# A helical minibinder against EngB

A phenylalanine sits on a target helix, with a glutamate and a leucine on the preceding turns and a histidine next door. This patch belongs to the probable GTP-binding protein EngB, from the Terrabacteria group, and a 64-residue binder lays its third helix against it.

Target sequence: MIIKKARFITSAAKLSQCPDFNLPEIALLGRSNVGKSSFINGLTNNSKLAKTSNKPGKTRLINLFEFDEKYIVADLPGYGYAKVSKEIQNEWQKNLEEYLLKRDSLKLLVQFIDSRHEIQKNDLQMQEWLFHHKLDSIVIATKIDLTPKSKIQSKINELKKVTQREVLPFSTQNNRYNENIIKLIENSIL

Starting binder: QSLEDLFEEAKKAGNIKDIEKAMRKLKKYFKENSKNLDDYEKQYYRFRIARIKMRIRDMKKAAQ

Computed backbone of the complex, before any changes:
């Protein structure tokens, strides 16, 4: 199954700018360029729904989407983007933490990790922060199509062991993975 | 001695031998006290143990 109705609603710089939609909400976490936009576009079969931006130094926003009139997807700015000032990184970190801790409608956190490489220090720092604050999450292993087929399950198992979370593969080349992810999300929040 | 004190001991240890000693204390604590930990606390324990194991692995690679 795929998302049949999806639309962009608005962007917000911080929690106080996020409207109350009276729907359950998930948030997408990950390093810059980990594949969050490709995930949104792949799940909705709409290559232009989530925009990618390569403009360093521009204010980073929470992008809010509605899926199937059932739930909200909050696409958070990627963490660990080194091409911005430390002041911008600190402001983003505060805004991220405020959203994650105080957004009442938020029901599930989805952390994206690039499967091509060993889990990165900032991915581990994010996961530790989530554990410290008792926030539940799942992990999506992106770009799994670039991992040899014989090693995919081993990579998934490695990520499960390190993160202690449920891990599902995602690939732009395999819609079966998308169906499994949508099913898990909807069972978790609806 | 608390679980957090033991994790802090592992974090502060500067060599593999002392890290492994702290990890043995952590595993003993967990074995003896797991009934008092909820599922989330057990996941957090296991996550932090995995991080310590990765640190030991990296230190062994740097010594080669």
């Amino acid at each position: 199954m795929i998302i049949k109705k999806a639309r962009f609603i608005t962007s917000a710089a911080k929690l106080s700018q996020c409207p109350d939609f009276n729907l359950p909400e998930i948030a997408l976490l990950g390093r810059s360029n980990v594949g969050k936009s490709s995930f949104i576009n792949g799940l909705t079969n709409n290559s232009k729904l989530a925009k990618t931006s390569n403009k360093p130094g521009k204010t980073r926003l929470i992008n809010l989407f509605e899926f199937d009139e059932k739930y909200i997807v909050a696409d958070l700015p990627g963490y660990g983007y080194a091409k911005v000032s430390k002041e911008i990184q600190n402001e983003w970190q505060k805004n991220l933490e405020e959203y994650l801790l105080k957004r009442d409608s938020l029901k599930l956190l989805v952390q994206f990790i690039d499967s091509r490489h060993e889990i990165q220090k900032n991915d581990l720092q994010m996961q530790e922060w989530l554990f410290h604050h008792k926030l539940d999450s799942i992990v999506i292993a992106t770009k799994i199509d670039l991992t040899p087929k014989s090693k995919i399950q081993s990579k998934i198992n490695e990520l499960k062991k390190v993160t202690q979370r449920e891990v599902l593969p995602f690939s732009t080349q395999n819609n079966r993975y998308n169906e499994n992810i949508i099913k898990l999300i909807e069972n978790s929040i609806l | 001695q608390s679980l957090e004190d033991l994790f802090e001991e592992a974090k502060k240890a500067g060599n593999i031998k002392d890290i492994e000693k702290a990890m043995r204390k952590l595993k003993k604590y967990f074995k003896e006290n797991s009934k008092n930990l909820d599922d989330y606390e057990k996941q957090y324990y296991r996550f932090r143990i995995a991080r310590i194991k990765m640190r030991i692995r990296d230190m062994k690679k740097a010594a080669q």

All structures and binding effects here are computed predictions, not measurements. Residues numbered above 100 are the target's, and the rest are the binder's. Each trial modifies the baseline, the best design so far, and its swaps are kept only if it ranks better.

## The Phe131 face and its neighbors

Trial 1 combines p.Tyr40Asn and p.Tyr44Trp. Tyr40 lies against Phe131 and Lys134 and hydrogen-bonds to the backbone of Leu130 and Leu135, while Tyr44 covers Phe131 and His132. Predicted affinity is far lower. Asn40 reaches only Lys134, and Trp44 trades His132 for Glu128. Losing the ring and backbone bonds at 40 is a plausible cause, though tryptophan may contribute.

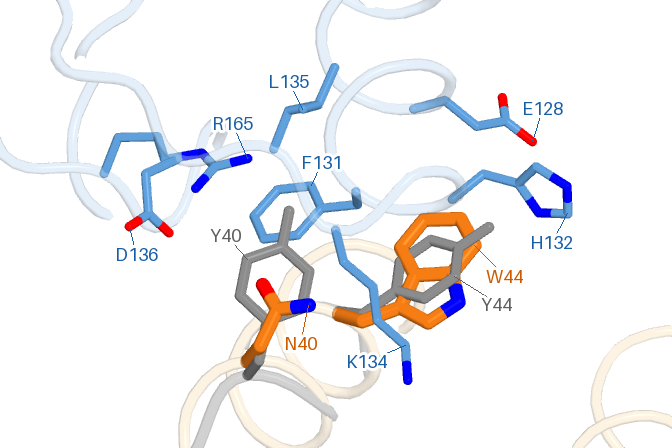
Swaps p.Tyr40Asn and p.Tyr44Trp near Phe131, His132 and Lys134, with old side chains gray, new ones orange and target residues blue. The close-ups each come from a single predicted structure, whose polar contacts are dashed; a bond that most other predictions lack is treated as absent in the text.

Trial 2 tests p.Tyr44His with p.Arg51Ala, replacing the ring beside Phe131 and an arginine that touches Leu124 and forms a salt bridge with Glu128. The design ranks about the same, so neither swap is kept. Ala51 has no lasting contact, but His44 still meets Phe131 and hydrogen-bonds to Glu128. Arg48 takes over the salt bridge, which probably offsets the loss.

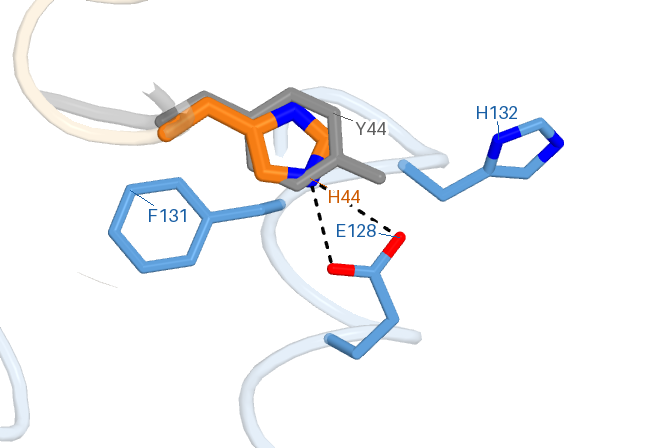
Swap p.Tyr44His beside Glu128, Phe131 and His132.

Trial 3 makes p.Phe47His and p.Met54Leu. Phe47 occupies the middle of the site, among Leu124, Gln127, Glu128, Phe131, Thr163 and Gln164, and Met54 touches Leu124 and Val162. The result ranks far worse. His47 gains a hydrogen bond to the Val162 backbone but leaves Gln127 and Thr163, and both new residues miss Leu124. The polar bond seems a poor exchange for nonpolar packing.

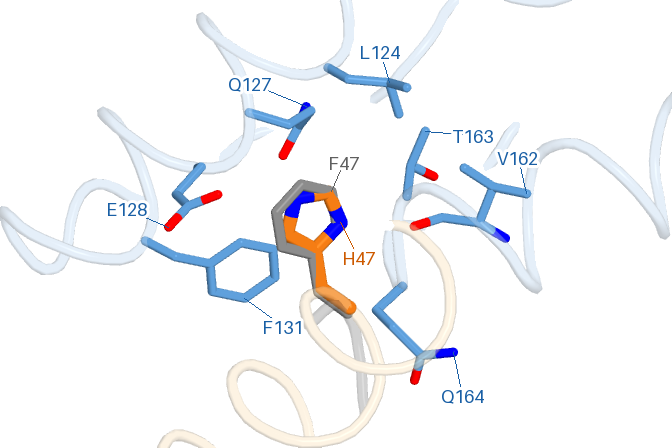
Swap p.Phe47His among Leu124, Phe131, Val162 and Thr163.

In trial 4, p.Tyr44Thr removes the ring over Phe131 and His132, and p.Arg46Val shortens a side chain resting on Gln164. Predicted affinity is much lower. The complex cannot be modelled reliably, so contacts offer no explanation. Both replacements are short and β-branched, which could cost reach and helix stability.

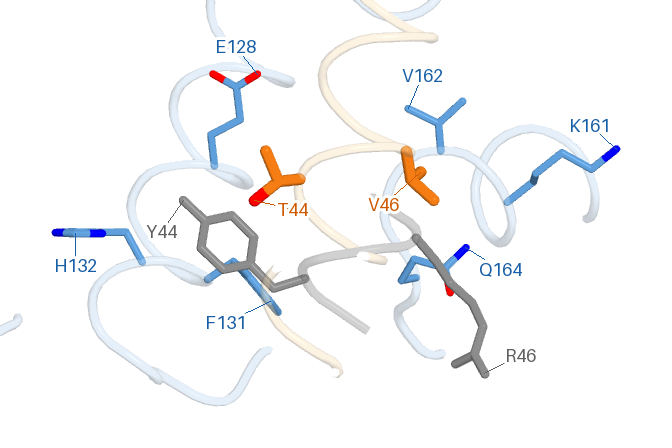
Swaps p.Tyr44Thr and p.Arg46Val near Phe131, His132 and Gln164.

Trial 5 brings together p.Tyr40Phe, p.Phe47Ile and p.Ala50Pro. These alter the tyrosine bonded to the target backbone, the central ring and an alanine that grazes Lys161 and Val162. The design ranks far worse, and its placement is uncertain. Helix-breaking proline is the obvious suspect, but the other swaps cannot be judged separately.

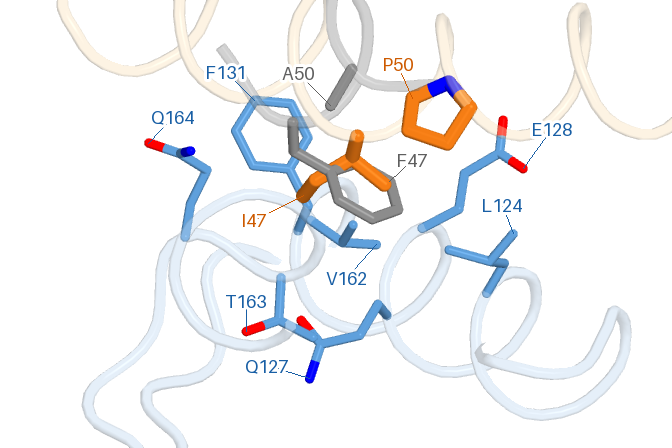
Swaps p.Phe47Ile and p.Ala50Pro near Leu124, Phe131 and Val162.

## Leu124 and the center of the site

Trial 6 pairs p.Phe7Tyr with p.Arg51Ile. Phe7, on the first helix, has no regular target contact, whereas Arg51 spans Leu124 and Glu128. Predicted affinity is higher, and this becomes the baseline. Ile51 keeps the Leu124 contact, Tyr7 hydrogen-bonds to Glu128, and Lys11 supplies a salt bridge there. Dividing the nonpolar and polar jobs between residues may be what helps.

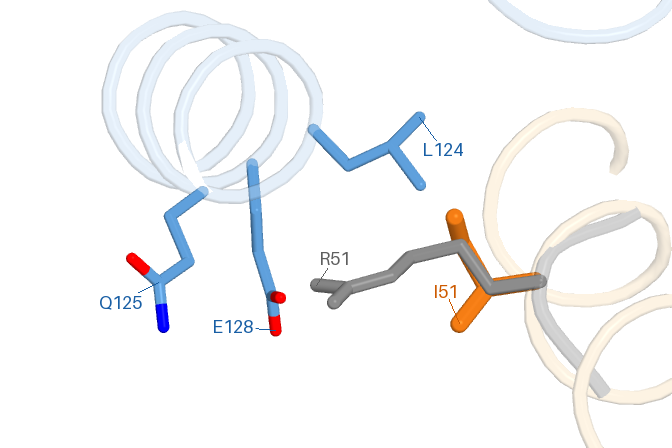
Swap p.Arg51Ile beside Leu124, Gln125 and Glu128.

Trial 7 applies p.Phe47Val, p.Ile51Val and p.Met54Ala. Phe47 now touches Gln127, Glu128, Phe131, Thr163 and Gln164, while Ile51 and Met54 share Leu124, with Met54 also on Val162. The design ranks better, and all three swaps carry forward. Val47 retains the ring's partners, Val51 adds Gln125, Ala54 meets Lys121, and the unchanged Ala50 reaches Leu124. Together, the smaller side chains probably let the helix settle closer.

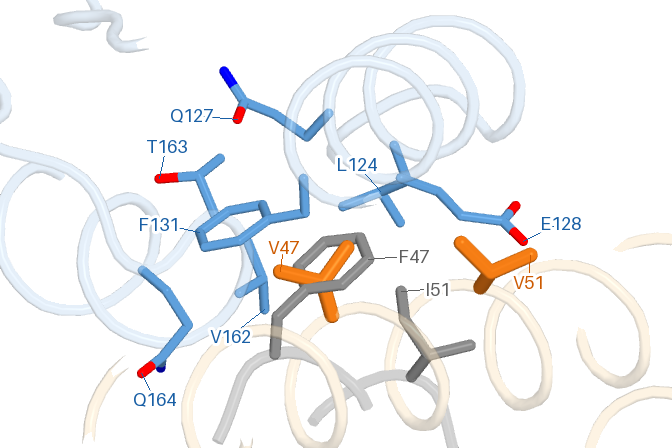
Swaps p.Phe47Val and p.Ile51Val against Leu124, Gln127, Phe131 and Thr163.

Trial 8 consists of p.Ala50Val, p.Ala54Val and p.Arg57Gln. Ala50 touches Leu124 and Val162, Ala54 touches Lys121, and Arg57 makes a salt bridge with Glu118 and a hydrogen bond to the Ile119 backbone. Predicted affinity is far lower. Both new valines contact Leu124, but Val47 loses Gln127 and Thr163, and Gln57 only brushes Glu118. Added bulk may lift the helix while the lost charge loosens its end.

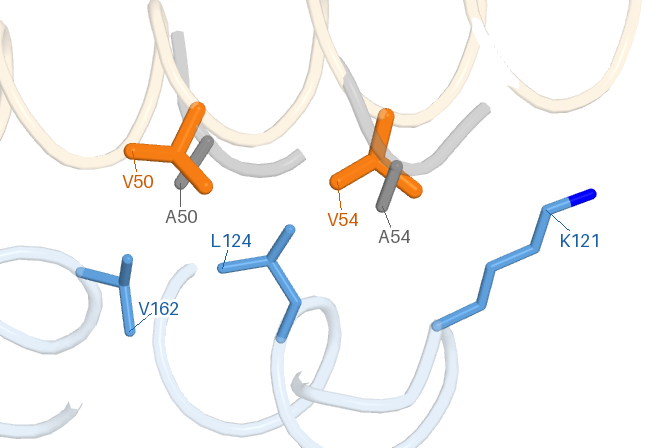
Swaps p.Ala50Val and p.Ala54Val near Lys121, Leu124 and Val162.

Trial 9 introduces p.Val47Arg at the central position by Phe131 and Thr163, and p.Lys61Asp at a lysine salt-bridged to Glu118. It ranks far worse, with no dependable model of the complex. Arginine may be too large and charged for this enclosed spot, and aspartate could repel Glu118.

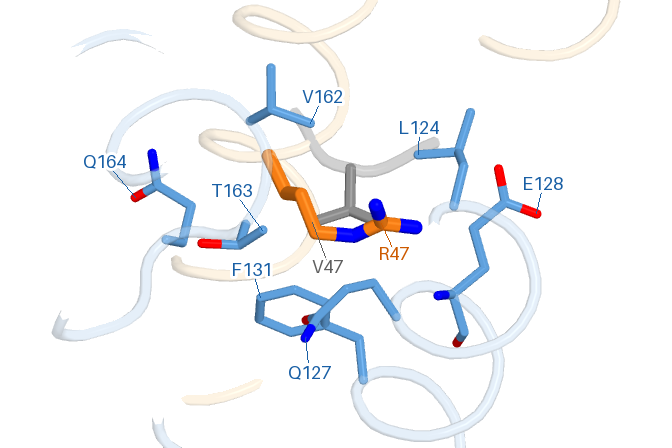
Swap p.Val47Arg among Gln127, Glu128, Phe131 and Thr163.

## The rim and the helix face it surrounds

Trial 10 makes p.Gln43Lys and p.Tyr44Phe. Gln43 lies against Phe131 and Gln164, and Tyr44 covers Phe131 and His132, hydrogen-bonding to the latter. Predicted affinity is higher, giving a new baseline. Lys43 keeps the same partners. Phe44 gives up the hydrogen bond but adds contact with Glu128, and Arg48 forms a salt bridge to that glutamate. The gain may come from this fuller engagement of Glu128, though neither swap is isolated.

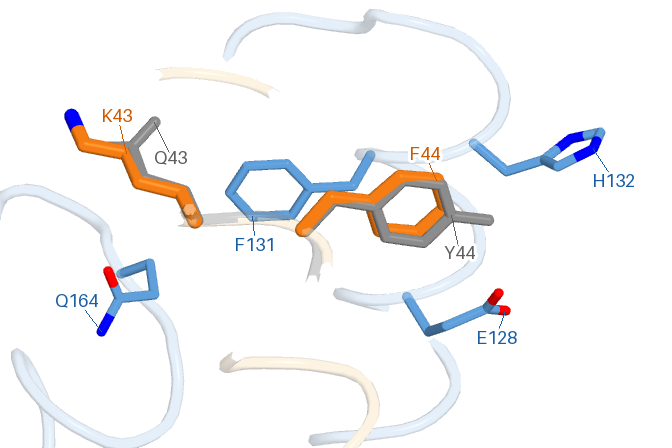
Swaps p.Gln43Lys and p.Tyr44Phe around Glu128, Phe131, His132 and Gln164.

Trial 11 tries p.Tyr40His and p.Arg57Lys. Tyr40 now touches Phe131 and Lys134 and bonds to the Phe131 backbone, while Arg57 holds Glu118 and the Ile119 backbone. This ranks worse. His40 reproduces the tyrosine's contacts, but Lys57 keeps only the salt bridge, and Arg48 leaves Glu128. Arginine's broad guanidinium group may matter at 57 because it can serve both partners at once.

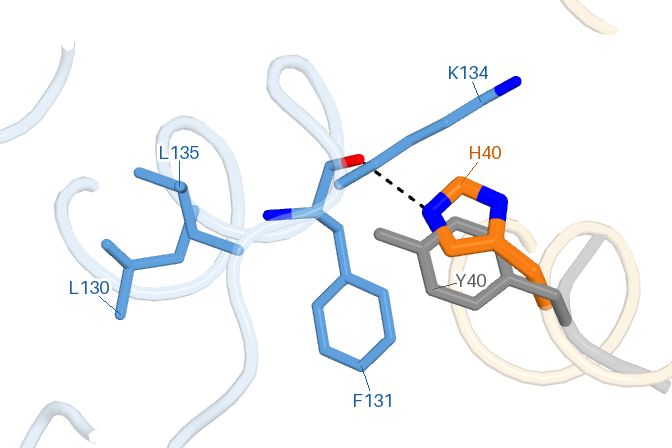
Swap p.Tyr40His beside Leu130, Phe131 and Lys134.

Trial 12 combines p.Ile19Thr, on the second helix and without lasting target contact, with p.Val47Phe in the center by Phe131 and Thr163. Predicted affinity is much lower. Phe47 reaches Leu124 but not Gln164, Ala50 loses Leu124, and Phe44 loses Glu128. The ring that the starting design accommodates may now prop the surfaces apart. Thr19, still away from the target, could also weaken the binder's fold.

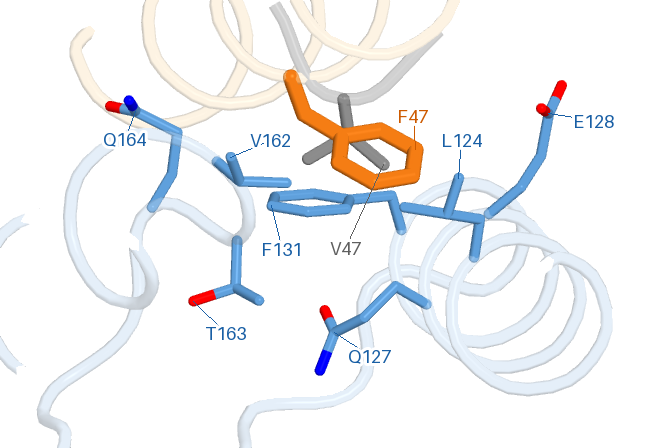
Swap p.Val47Phe among Leu124, Glu128, Phe131 and Gln164.

Trial 13 involves p.Val47Ala, p.Val51Ile and p.Asp58Gln. Val47 fills the center, Val51 touches Leu124 and Gln125, and Asp58 skims Lys121. The design ranks far worse and yields no trustworthy pose. Since isoleucine at 51 is tolerated in trial 6, a cavity left by Ala47 is the likelier explanation, though unconfirmed.

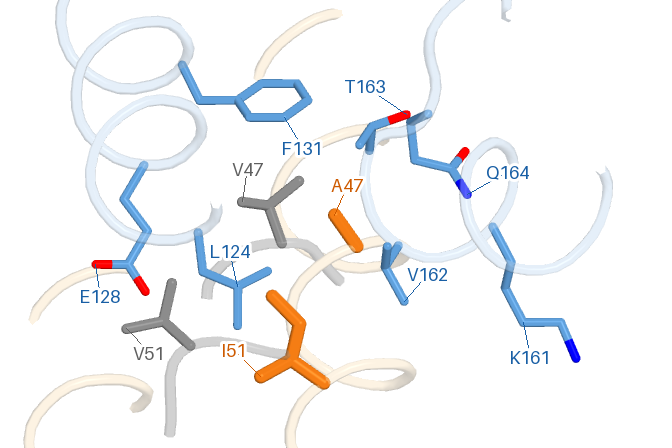
Swaps p.Val47Ala and p.Val51Ile near Leu124, Phe131 and Thr163.

Trial 14 joins p.Leu26Phe, p.Tyr40Asn and p.Ala50Ile. Leu26, on the second helix, makes no consistent target contact. Tyr40 rests on Phe131 and Lys134, and Ala50 on Leu124 and Val162. Predicted affinity is far lower, and the binder's position is unresolved. The result echoes earlier losses with Asn40 or a larger residue at 50, but Phe26 might also disturb the fold.

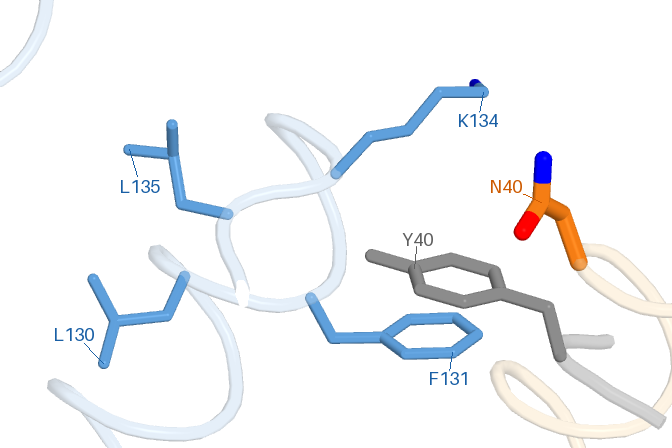
Swap p.Tyr40Asn near Phe131, Lys134 and Leu135.

Trial 15 makes p.Tyr7Gln and p.Phe44Met. Both rings touch Glu128, and Phe44 also covers Phe131 and His132. The pair ranks worse. Gln7 drops out of the interface and Met44 retains only Phe131, suggesting that flexible chains cover this surface less well than flat rings.

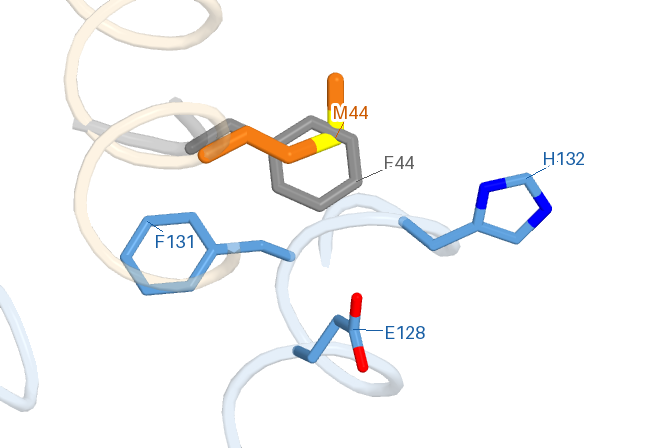
Swap p.Phe44Met beside Glu128, Phe131 and His132.

## The resulting interface

The best design is the baseline from trial 10. It ranks far better than the start and has a confidently predicted interface. Relative to the start, it carries p.Phe7Tyr, p.Gln43Lys, p.Tyr44Phe, p.Phe47Val, p.Arg51Val and p.Met54Ala.

Final binder: QSLEDLYEEAKKAGNIKDIEKAMRKLKKYFKENSKNLDDYEKKFYRVRIAVIKARIRDMKKAAQ

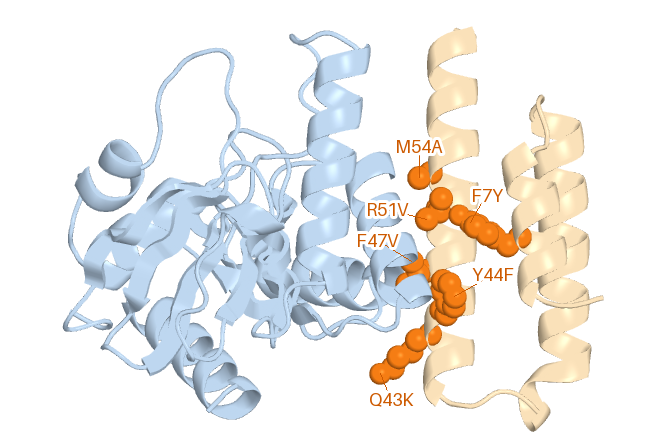
The whole final complex, with the target pale blue, the binder pale orange and side chains that differ from the start as orange spheres.

The predictions favor a helix with compact nonpolar side chains in the middle and larger ones around them. Valine suits binder position 47, between Phe131 and Thr163, while Ala50, Val51 and Ala54 fit along Leu124, Val162 and Lys121. Around Phe131, the preference is for tyrosine at 40, which also bonds to the backbone, and phenylalanine at 44. Polar partners belong at the edges: Lys43 and Arg46 by Gln164, Tyr7 and Arg48 by Glu128, and Arg57 by Glu118 and Ile119.

Every trial changes several residues, so these preferences are inferred from combinations. With that caveat, the predictions argue against replacing alanine at 50, losing the rings at 40 and 44, or removing positive charge near Glu118. At 47, they disfavor polar side chains, shrinking to alanine, or restoring a large ring once its neighbors are small.